Client: One exposed lysine catches the eye on this target, the plasmid mobilization relaxosome protein MobC from Lachnospiraceae. It lies beside a glutamate and a run of leucines, so charge and grease meet in one place. The target sequence is: MRNRSHSVMVRMDDAEYAQFCVNVIKSGQTKQAYVTNAVLHVPVMPKSELEEVKKICKIMDDNNRQLRGIAVNINQMTKQLHTFSEIPQLKKLQELEELLNQIREEGERPWQLIRSLLSRQKSMPD
The binder is a 66-residue minibinder, and its starting sequence is: MDPEEFLKQLRRLAEKVGNENALKAVDEVEEALKDPPEDPLDGLIKILKAYLKMNKIAFELIKSLQ

Predicted complex (target, then binder):
């Protein structure tokens, strides 16, 4: 009984095959060993997970647009209450402004990371 | 802006990848939103705190997939 009992056909165009052969020669491995080692060490995000990440990223994007509008409203309320010196409500508005700043800060870098990840995965052929 | 839809999508991804910490975090946010306060500003504070937590959950989930 052979240890390698499963096979998969892979077709390459001329440029792909030329690069593959160069890589095999550089590796010093057989084509079999090169392919097996390369395939087993490639991290893969399943397409179904990528689609869920895209949905989350879209929701975050829509939320960020709405939060900008809310931030304007909160700033207007803070200015009005500051004029009337209503201390308990002013504290709550100040907390809201701080939360909006934290959400903005938390969203800029993680959102860029999420978008960068989606850009890399979307360019992969089907 | 719908916190229920965001939580639903976070839960779906966390379940799909088997991230128990994210599932617990989603449960905590969901529980925190069940008792709306009477004061509208307190309600908005609670909602924004939930969005901050959901953004953090989303980031950690996606980061764990790399």
């Amino acid at each position: 009984m052979r240890n390698r009992s499963h096979s998969v056909m892979v077709r390459m165009d001329d440029a792909e095959y030329a690069q593959f052969c160069v890589n095999v020669i550089k590796s010093g491995q057989t084509k079999q060993a090169y392919v097996t080692n390369a395939v087993l060490h490639v991290p893969v995000m399943p397409k179904s997970e990528l689609e869920e990440v895209k949905k989350i990223c879209k929701i975050m994007d829509d939320n960020n647009r709405q939060l900008r509008g809310i931030a304007v409203n909160i700033n207007q309320m803070t200015k009005q209450l500051h004029t009337f010196s209503e201390i308990p409500q002013l504290k709550k508005l100040q907390e809201l402004e701080e939360l909006l700043n934290q959400i903005r800060e938390e969203g800029e870098r993680p959102w860029q990371l999420i978008r960068s990840l989606l850009s890399r995965q979307k360019s992969m052929p089907d | 802006m719908d916190p229920e839809e965001f939580l639903k999508q976070l839960r779906r991804l966390a379940e799909k990848v088997g991230n128990e910490n994210a599932l617990k975090a989603v449960d905590e946010v969901e529980e925190a939103l069940k008792d709306p306060p009477e004061d509208p500003l307190d309600g908005l504070i609670k909602i924004l705190k939930a969005y901050l937590k959901m953004n953090k959950i989303a980031f950690e989930l996606i980061k764990s997939l790399q």

Consultant: That lysine is K92. In the starting model, binder D39 and D42 form salt bridges with it, while binder L41 and I45 pack against it. Helix 3 of the binder continues along target L96, L99 and I103, and helix 1 covers target E52, I56 and I59. All structures and binding outcomes discussed here are computed predictions; none has been measured.

Client: Take helix 1 first. What does the substitution L10N do?

Consultant: It is predicted to bind about as well as the start, which remains the current lead. Binder L10 packs on target I56, and N10 only grazes it. Nearby, Q9 picks up I56 and E5 picks up I59, which may offset the loss of a greasy contact.

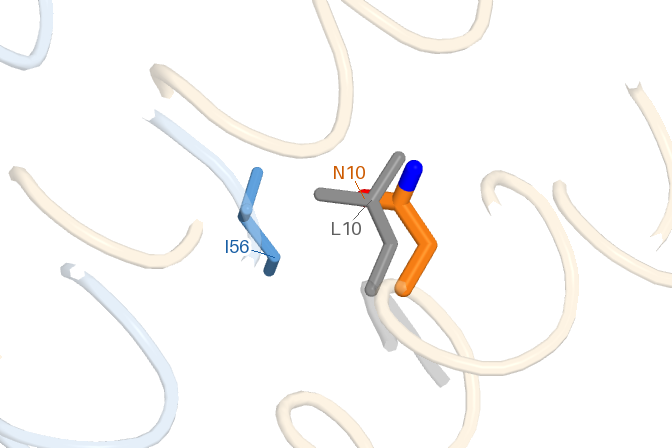
L10N, with the old side chain in gray, the new one in orange and target I56 in blue. The close-ups each come from a single predicted structure, whose polar contacts are dashed; some don't hold up in repeat predictions, and the text doesn't count them.

Client: And a variant pairing F6I with L10A, both on helix 1?

Consultant: This one is a far poorer predicted binder, so the lead stands. F6 packs on target I59 and M60, and L10 on I56. The model finds no dependable pose for the variant, so its new contacts can't be read. Both side chains shrink, which probably leaves less hydrophobic surface to bury, but the pair can't be separated.

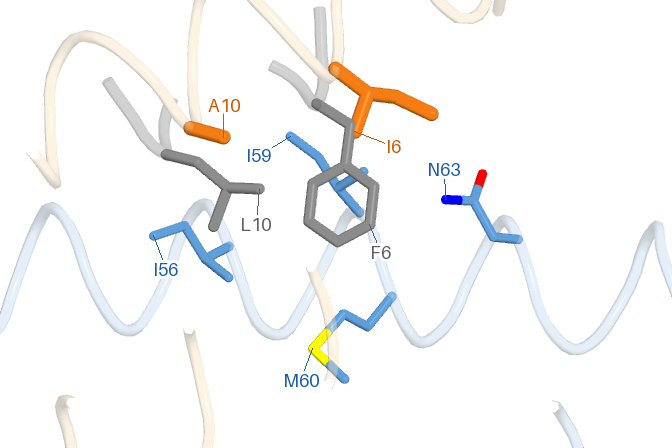
F6I and L10A laid onto the earlier design's pose, near target I56, I59, M60 and N63.

Client: Next, three substitutions at once: K16I on helix 1, with L48F and F59E on helix 3.

Consultant: The prediction shows no real change, and the lead is kept. I16 loses K16's salt bridge with target E52 but still packs there. F48 keeps the contacts of L48 and adds target L67 and I74. E59 trades L113 for R109 and keeps P110. Gains and losses may simply cancel.

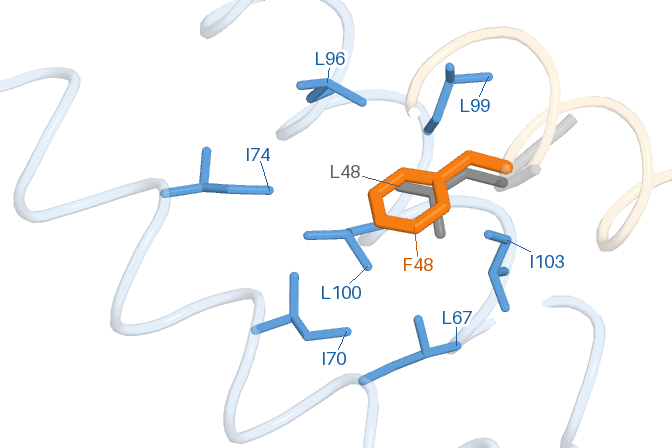
L48F beside target L67, I70, I74, L96, L99, L100 and I103.

Client: What about K16Q alone?

Consultant: It ranks level with the lead in the prediction and isn't carried forward. K16 packs on target E49 and E52 and bridges to E52; Q16 instead hydrogen-bonds to S48. A neutral amide can't form a salt bridge, but the new polar contact may compensate.

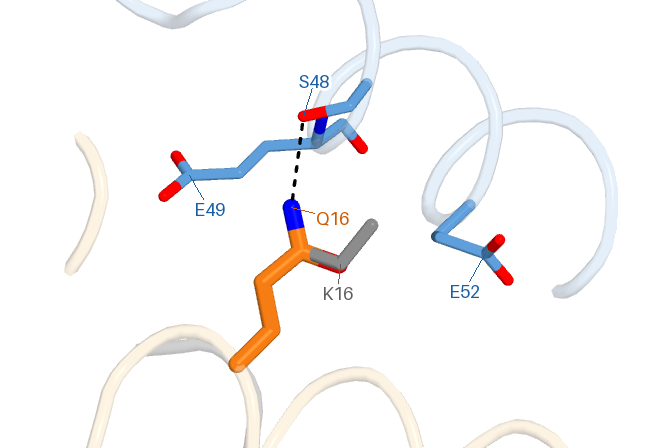
K16Q beside target S48, E49 and E52.

Client: Now helix 3 again: L44A, L48V and Y51R together.

Consultant: Binding is predicted to weaken greatly, and the lead stays. L44 packs on target L96; L48 spans L96, L99, L100 and I103; Y51 covers N63 and I103. No trustworthy pose emerges for the variant. Two side chains get smaller and one aromatic becomes charged, a likely loss for a greasy surface, though the blame can't be divided.

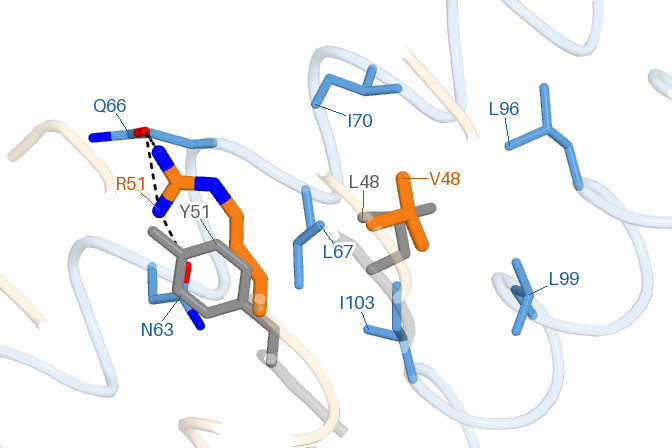
L48V and Y51R near target N63, Q66, L67, I70, L96, L99 and I103.

Client: E5D keeps the charge on helix 1 but shortens the side chain. How does it do?

Consultant: It comes out even with the lead, which doesn't change. Both E5 and D5 make only marginal contact with target I59, so there is little here for the substitution to alter.

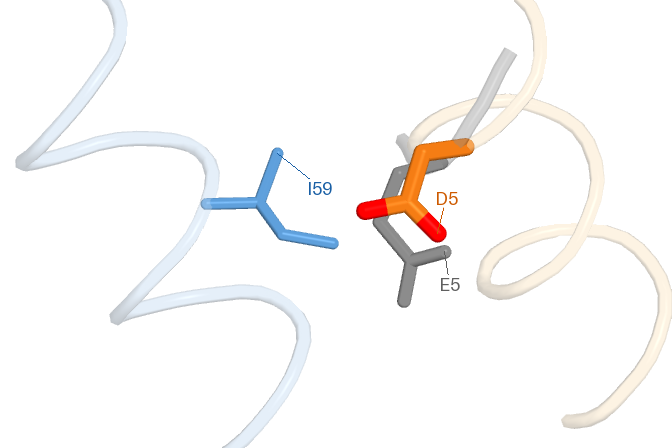
E5D beside target I59.

Client: Then a triple on helix 3: L41K, L52S and F59L.

Consultant: It falls far behind in the prediction and is dropped. L41 packs on target K92 and L93, L52 on Q102 and I103, and F59 on P110 and L113. The variant has no reliable pose. K41 would put a positive charge near the positive K92, a plausible problem, but the other two substitutions could matter as much.

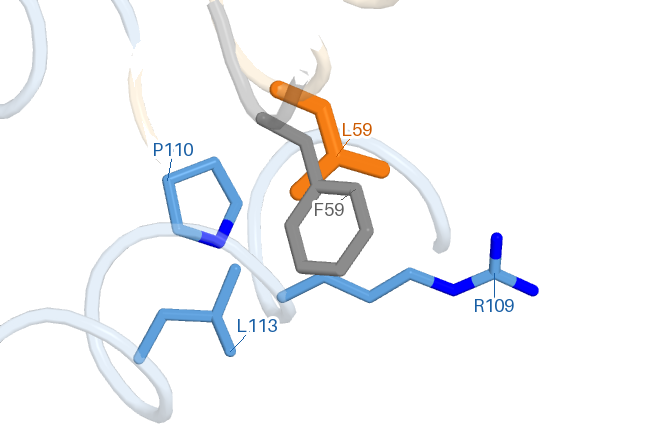
F59L near target R109, P110 and L113.

Client: Back on helix 1, what does Q9N do?

Consultant: The modelled interface neither improves nor deteriorates noticeably, so the lead holds. Q9 packs on target K55 and I59; the shorter N9 keeps only I59. E5 now packs on I59 too, which may make up the difference.

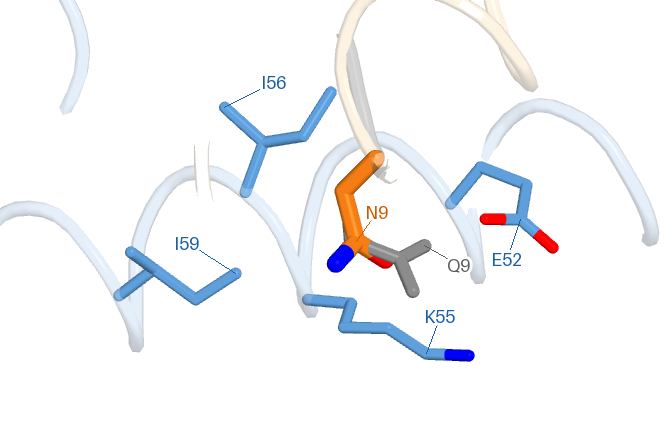
Q9N beside target E52, K55, I56 and I59.

Client: And L52F, a larger side chain on helix 3?

Consultant: Predicted binding is roughly unchanged, and L52 is retained. F52 keeps target Q102 and I103 and adds E106. The extra reach suits its size, but the added contact brings no clear predicted benefit.

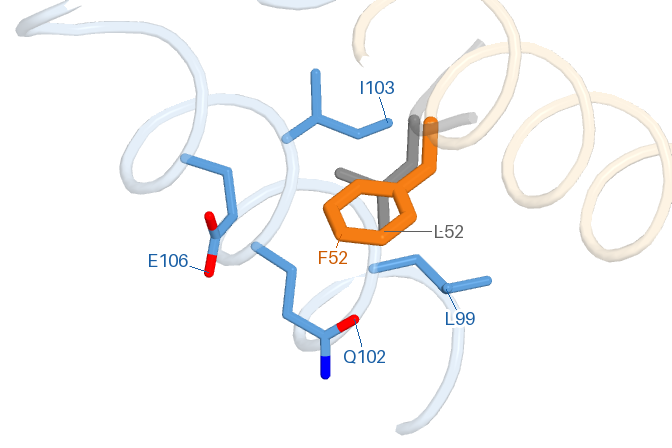
L52F beside target L99, Q102, I103 and E106.

Client: The next variant combines L13E and V17W on helix 1 with L52M on helix 3.

Consultant: It is a much poorer predicted binder, and the lead survives. L13 packs on target E52 and I56, V17 on E49, and L52 on Q102 and I103. Again the pose is unreliable. E13 would bring negative charge towards the acidic E52, which probably hurts, but the bulky W17 and M52 can't be excluded as causes.

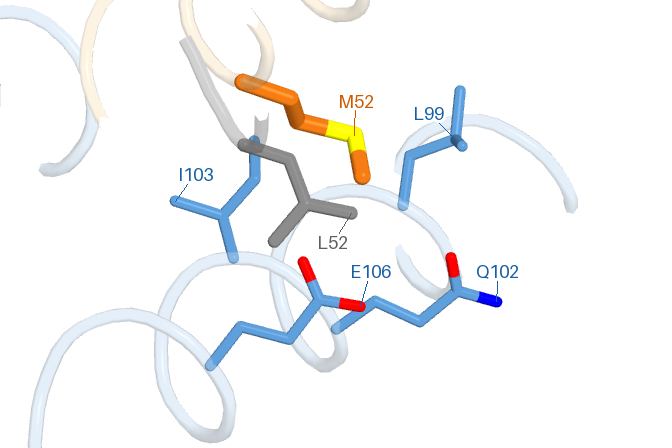
L52M near target L99, Q102, I103 and E106.

Client: I45E sits on helix 3, facing K92. What is its effect?

Consultant: It is predicted to strengthen binding, and it becomes the current lead. I45 packs on target K92, E95 and L96. E45 keeps K92 and L96 and adds a salt bridge with K92, the likely source of the gain, despite lying near the like-charged E95. There are costs: D39 loses its K92 salt bridge, and K49 loses its own with E95.

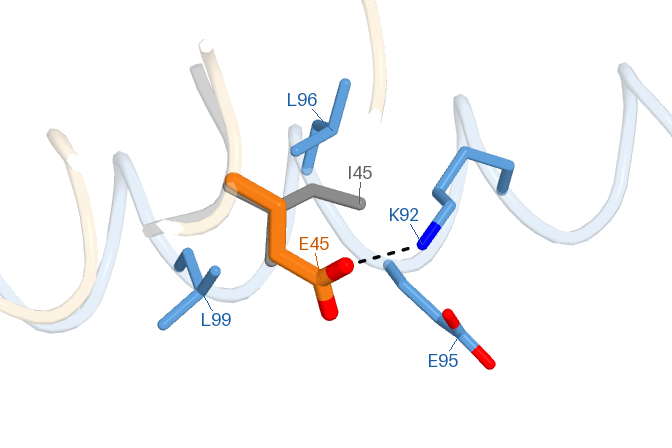
I45E beside target K92, E95, L96 and L99.

Client: With E45 in place, what happens when L10N is tried again?

Consultant: This time it ranks far behind the lead and is rejected. L10 packs on target I56, but the variant gives no dependable pose. Losing a hydrophobic contact fits the direction, yet the same substitution was neutral in the starting design. The contacts don't explain that difference.

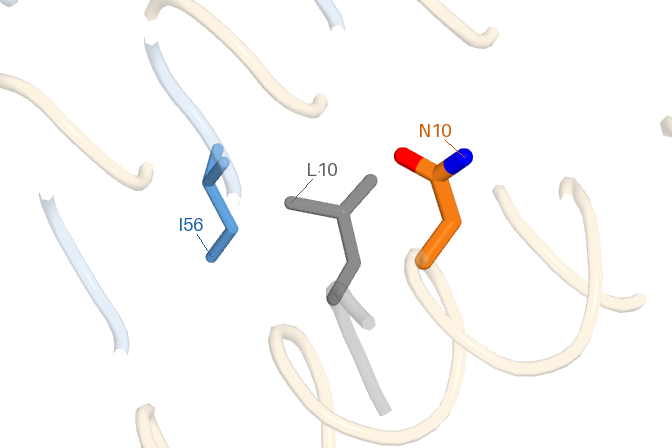
L10N laid onto the earlier design's pose, near target I56.

Client: R12I on helix 1 comes with L65I near the end of helix 3. What then?

Consultant: The pair comes out level in the prediction, and E45 alone still defines the lead. R12 bridges to target E52 but sits near the like-charged K55; I12 hardly meets E52. I65 keeps M45 and adds E49. Easing the repulsion from K55 may offset the lost salt bridge.

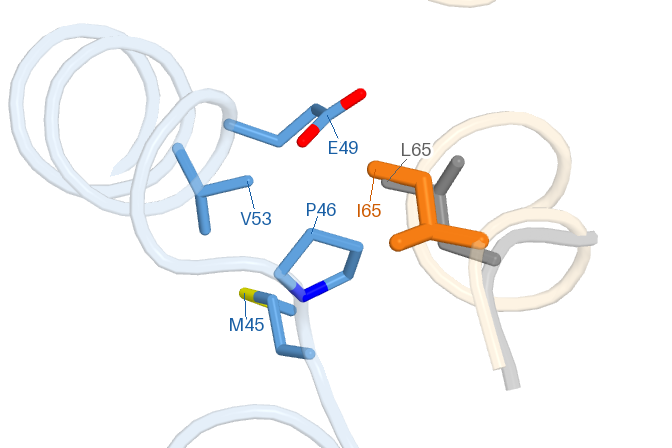
L65I beside target M45, P46, E49 and V53.

Client: Now D2N in the opening loop, together with N55L on helix 3.

Consultant: The pair comes out ahead in the prediction and is carried forward as the new lead. D2 has no steady target contact, and N2 only brushes N63. N55 packs on target M60 and E106, and its side chain hydrogen-bonds to the backbone of I103. L55 gives up that bond to pack on I103, E106 and G107. A greasy side chain probably suits I103, but the two substitutions weren't separated.

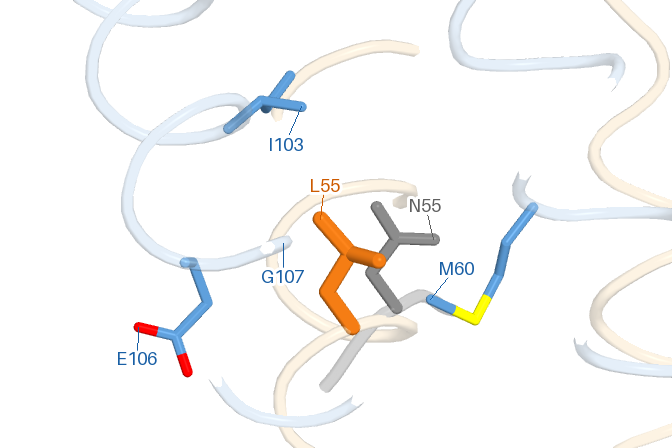
N55L beside target M60, I103, E106 and G107.

Client: Next come Q9P on helix 1, and F59E and I62L on helix 3.

Consultant: Together they are predicted to strengthen binding, and all three join the lead. P9 exchanges target K55 for I56 while keeping I59. E59 loses L113 but holds R109 and P110, adding a salt bridge with R109 even though E106 is close. L62 keeps L113 and I114 and adds V53 and P110. Opposite charges at R109 and wider packing may both help; the shares are unknown.

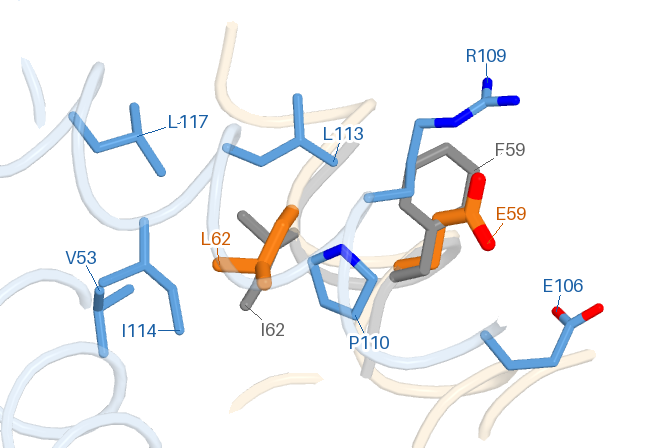
F59E and I62L beside target V53, E106, R109, P110, L113, I114 and L117.

Client: Does K63E, one residue along from L62, change anything?

Consultant: It is predicted to bind about equally well, so K63 stays. E63 still packs on target L113 and gains a salt bridge with R109, but E59 loses its own. The two acids appear to compete for one arginine.

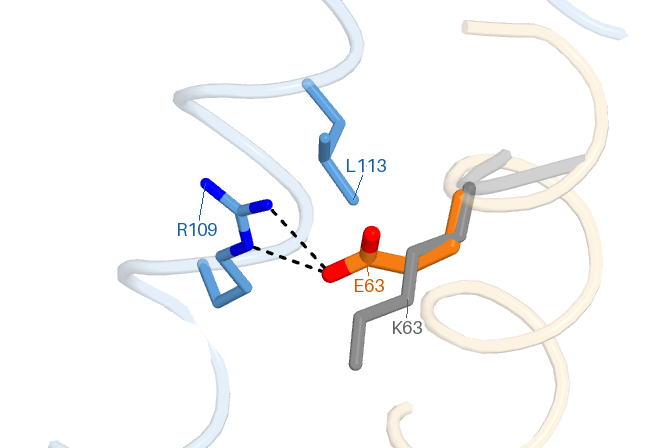
K63E beside target R109 and L113.

Client: What of V17I on helix 1?

Consultant: Nothing much moves in the prediction, and the lead is untouched. V17 and I17 both meet target E49 only lightly, so a slightly larger hydrophobic side chain has little to act on.

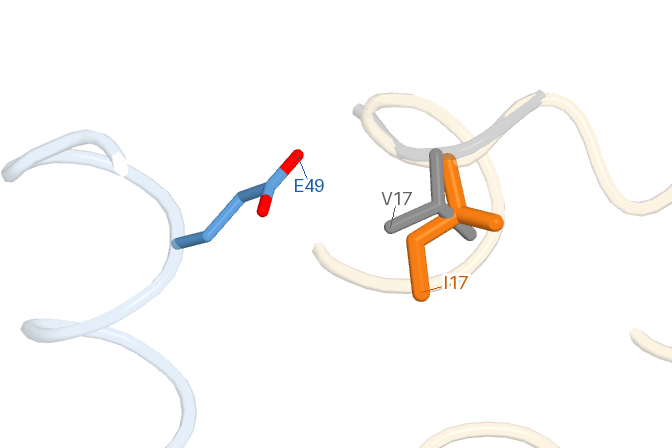
V17I beside target E49.

Client: And L48F combined with K63E?

Consultant: This variant again ties with the lead in predicted binding and isn't adopted. F48 keeps target L99, L100 and I103 and adds L67 and L96, as its larger ring might allow. However, L44 loses I70, and E63 once more takes the R109 salt bridge from E59.

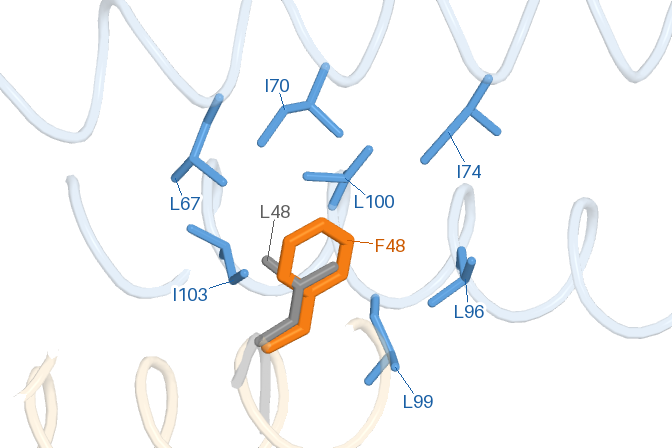
L48F beside target L67, I70, I74, L96, L99, L100 and I103.

Client: Suppose L52T is added to that pair, L48F and K63E?

Consultant: The triple is also an even match in the prediction, and the lead remains. T52 keeps target E106 but loses Q102 and I103, as a smaller, more polar side chain might. F48 reaches L67, I74 and L96, which may cover for it. The R109 salt bridge again passes from E59 to E63.

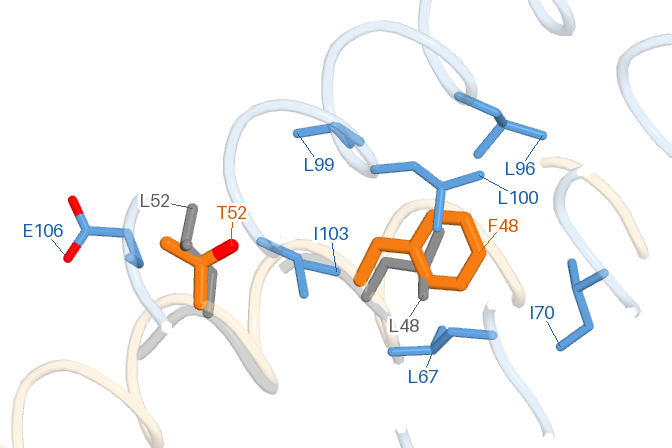
L48F and L52T beside target L67, I70, L96, L99, L100, I103 and E106.

Client: Which design finishes on top?

Consultant: The one carrying D2N, Q9P, I45E, N55L, F59E and I62L. It is predicted to bind far better than the start, with a confident modelled interface. Its sequence is: MNPEEFLKPLRRLAEKVGNENALKAVDEVEEALKDPPEDPLDGLEKILKAYLKMLKIAEELLKSLQ

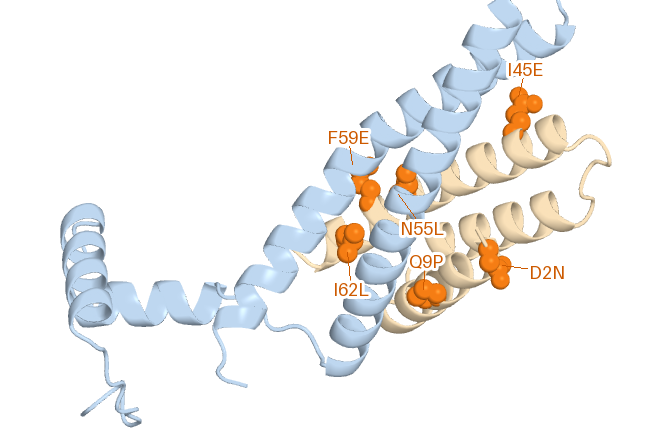
The whole final complex, target in pale blue and binder in pale orange, with the side chains that differ from the start as orange spheres.

Client: So what does this target want from a binder?

Consultant: The predictions favor a greasy helix 3 with acids placed at the target's basic residues. E45 facing K92 is the clearest case, because it was tested alone; D42 also bridges to K92. E59 pairs with R109, but its gain came in company, and a second acid at 63 adds nothing.

Between those charges, hydrophobic side chains carry the contact: L41, L44, L48, Y51, L52, L55 and L62 against target L96, L99, I103, P110 and L113. Phenylalanine is tolerated at 48 and 52. On helix 1, F6, P9, L10 and L13 cover target I56, I59, M60 and the edge of E52. Bases at 12 and 16 can bridge to E52, yet neutral replacements cost little in the prediction.

What to avoid is less certain. Shrinking or charging several of the buried positions at once fails badly in the models, as do the sets containing L41K, L13E or Y51R, but no single culprit is isolated. Asparagine at 10 is a risk, since its outcome depends on the surrounding design.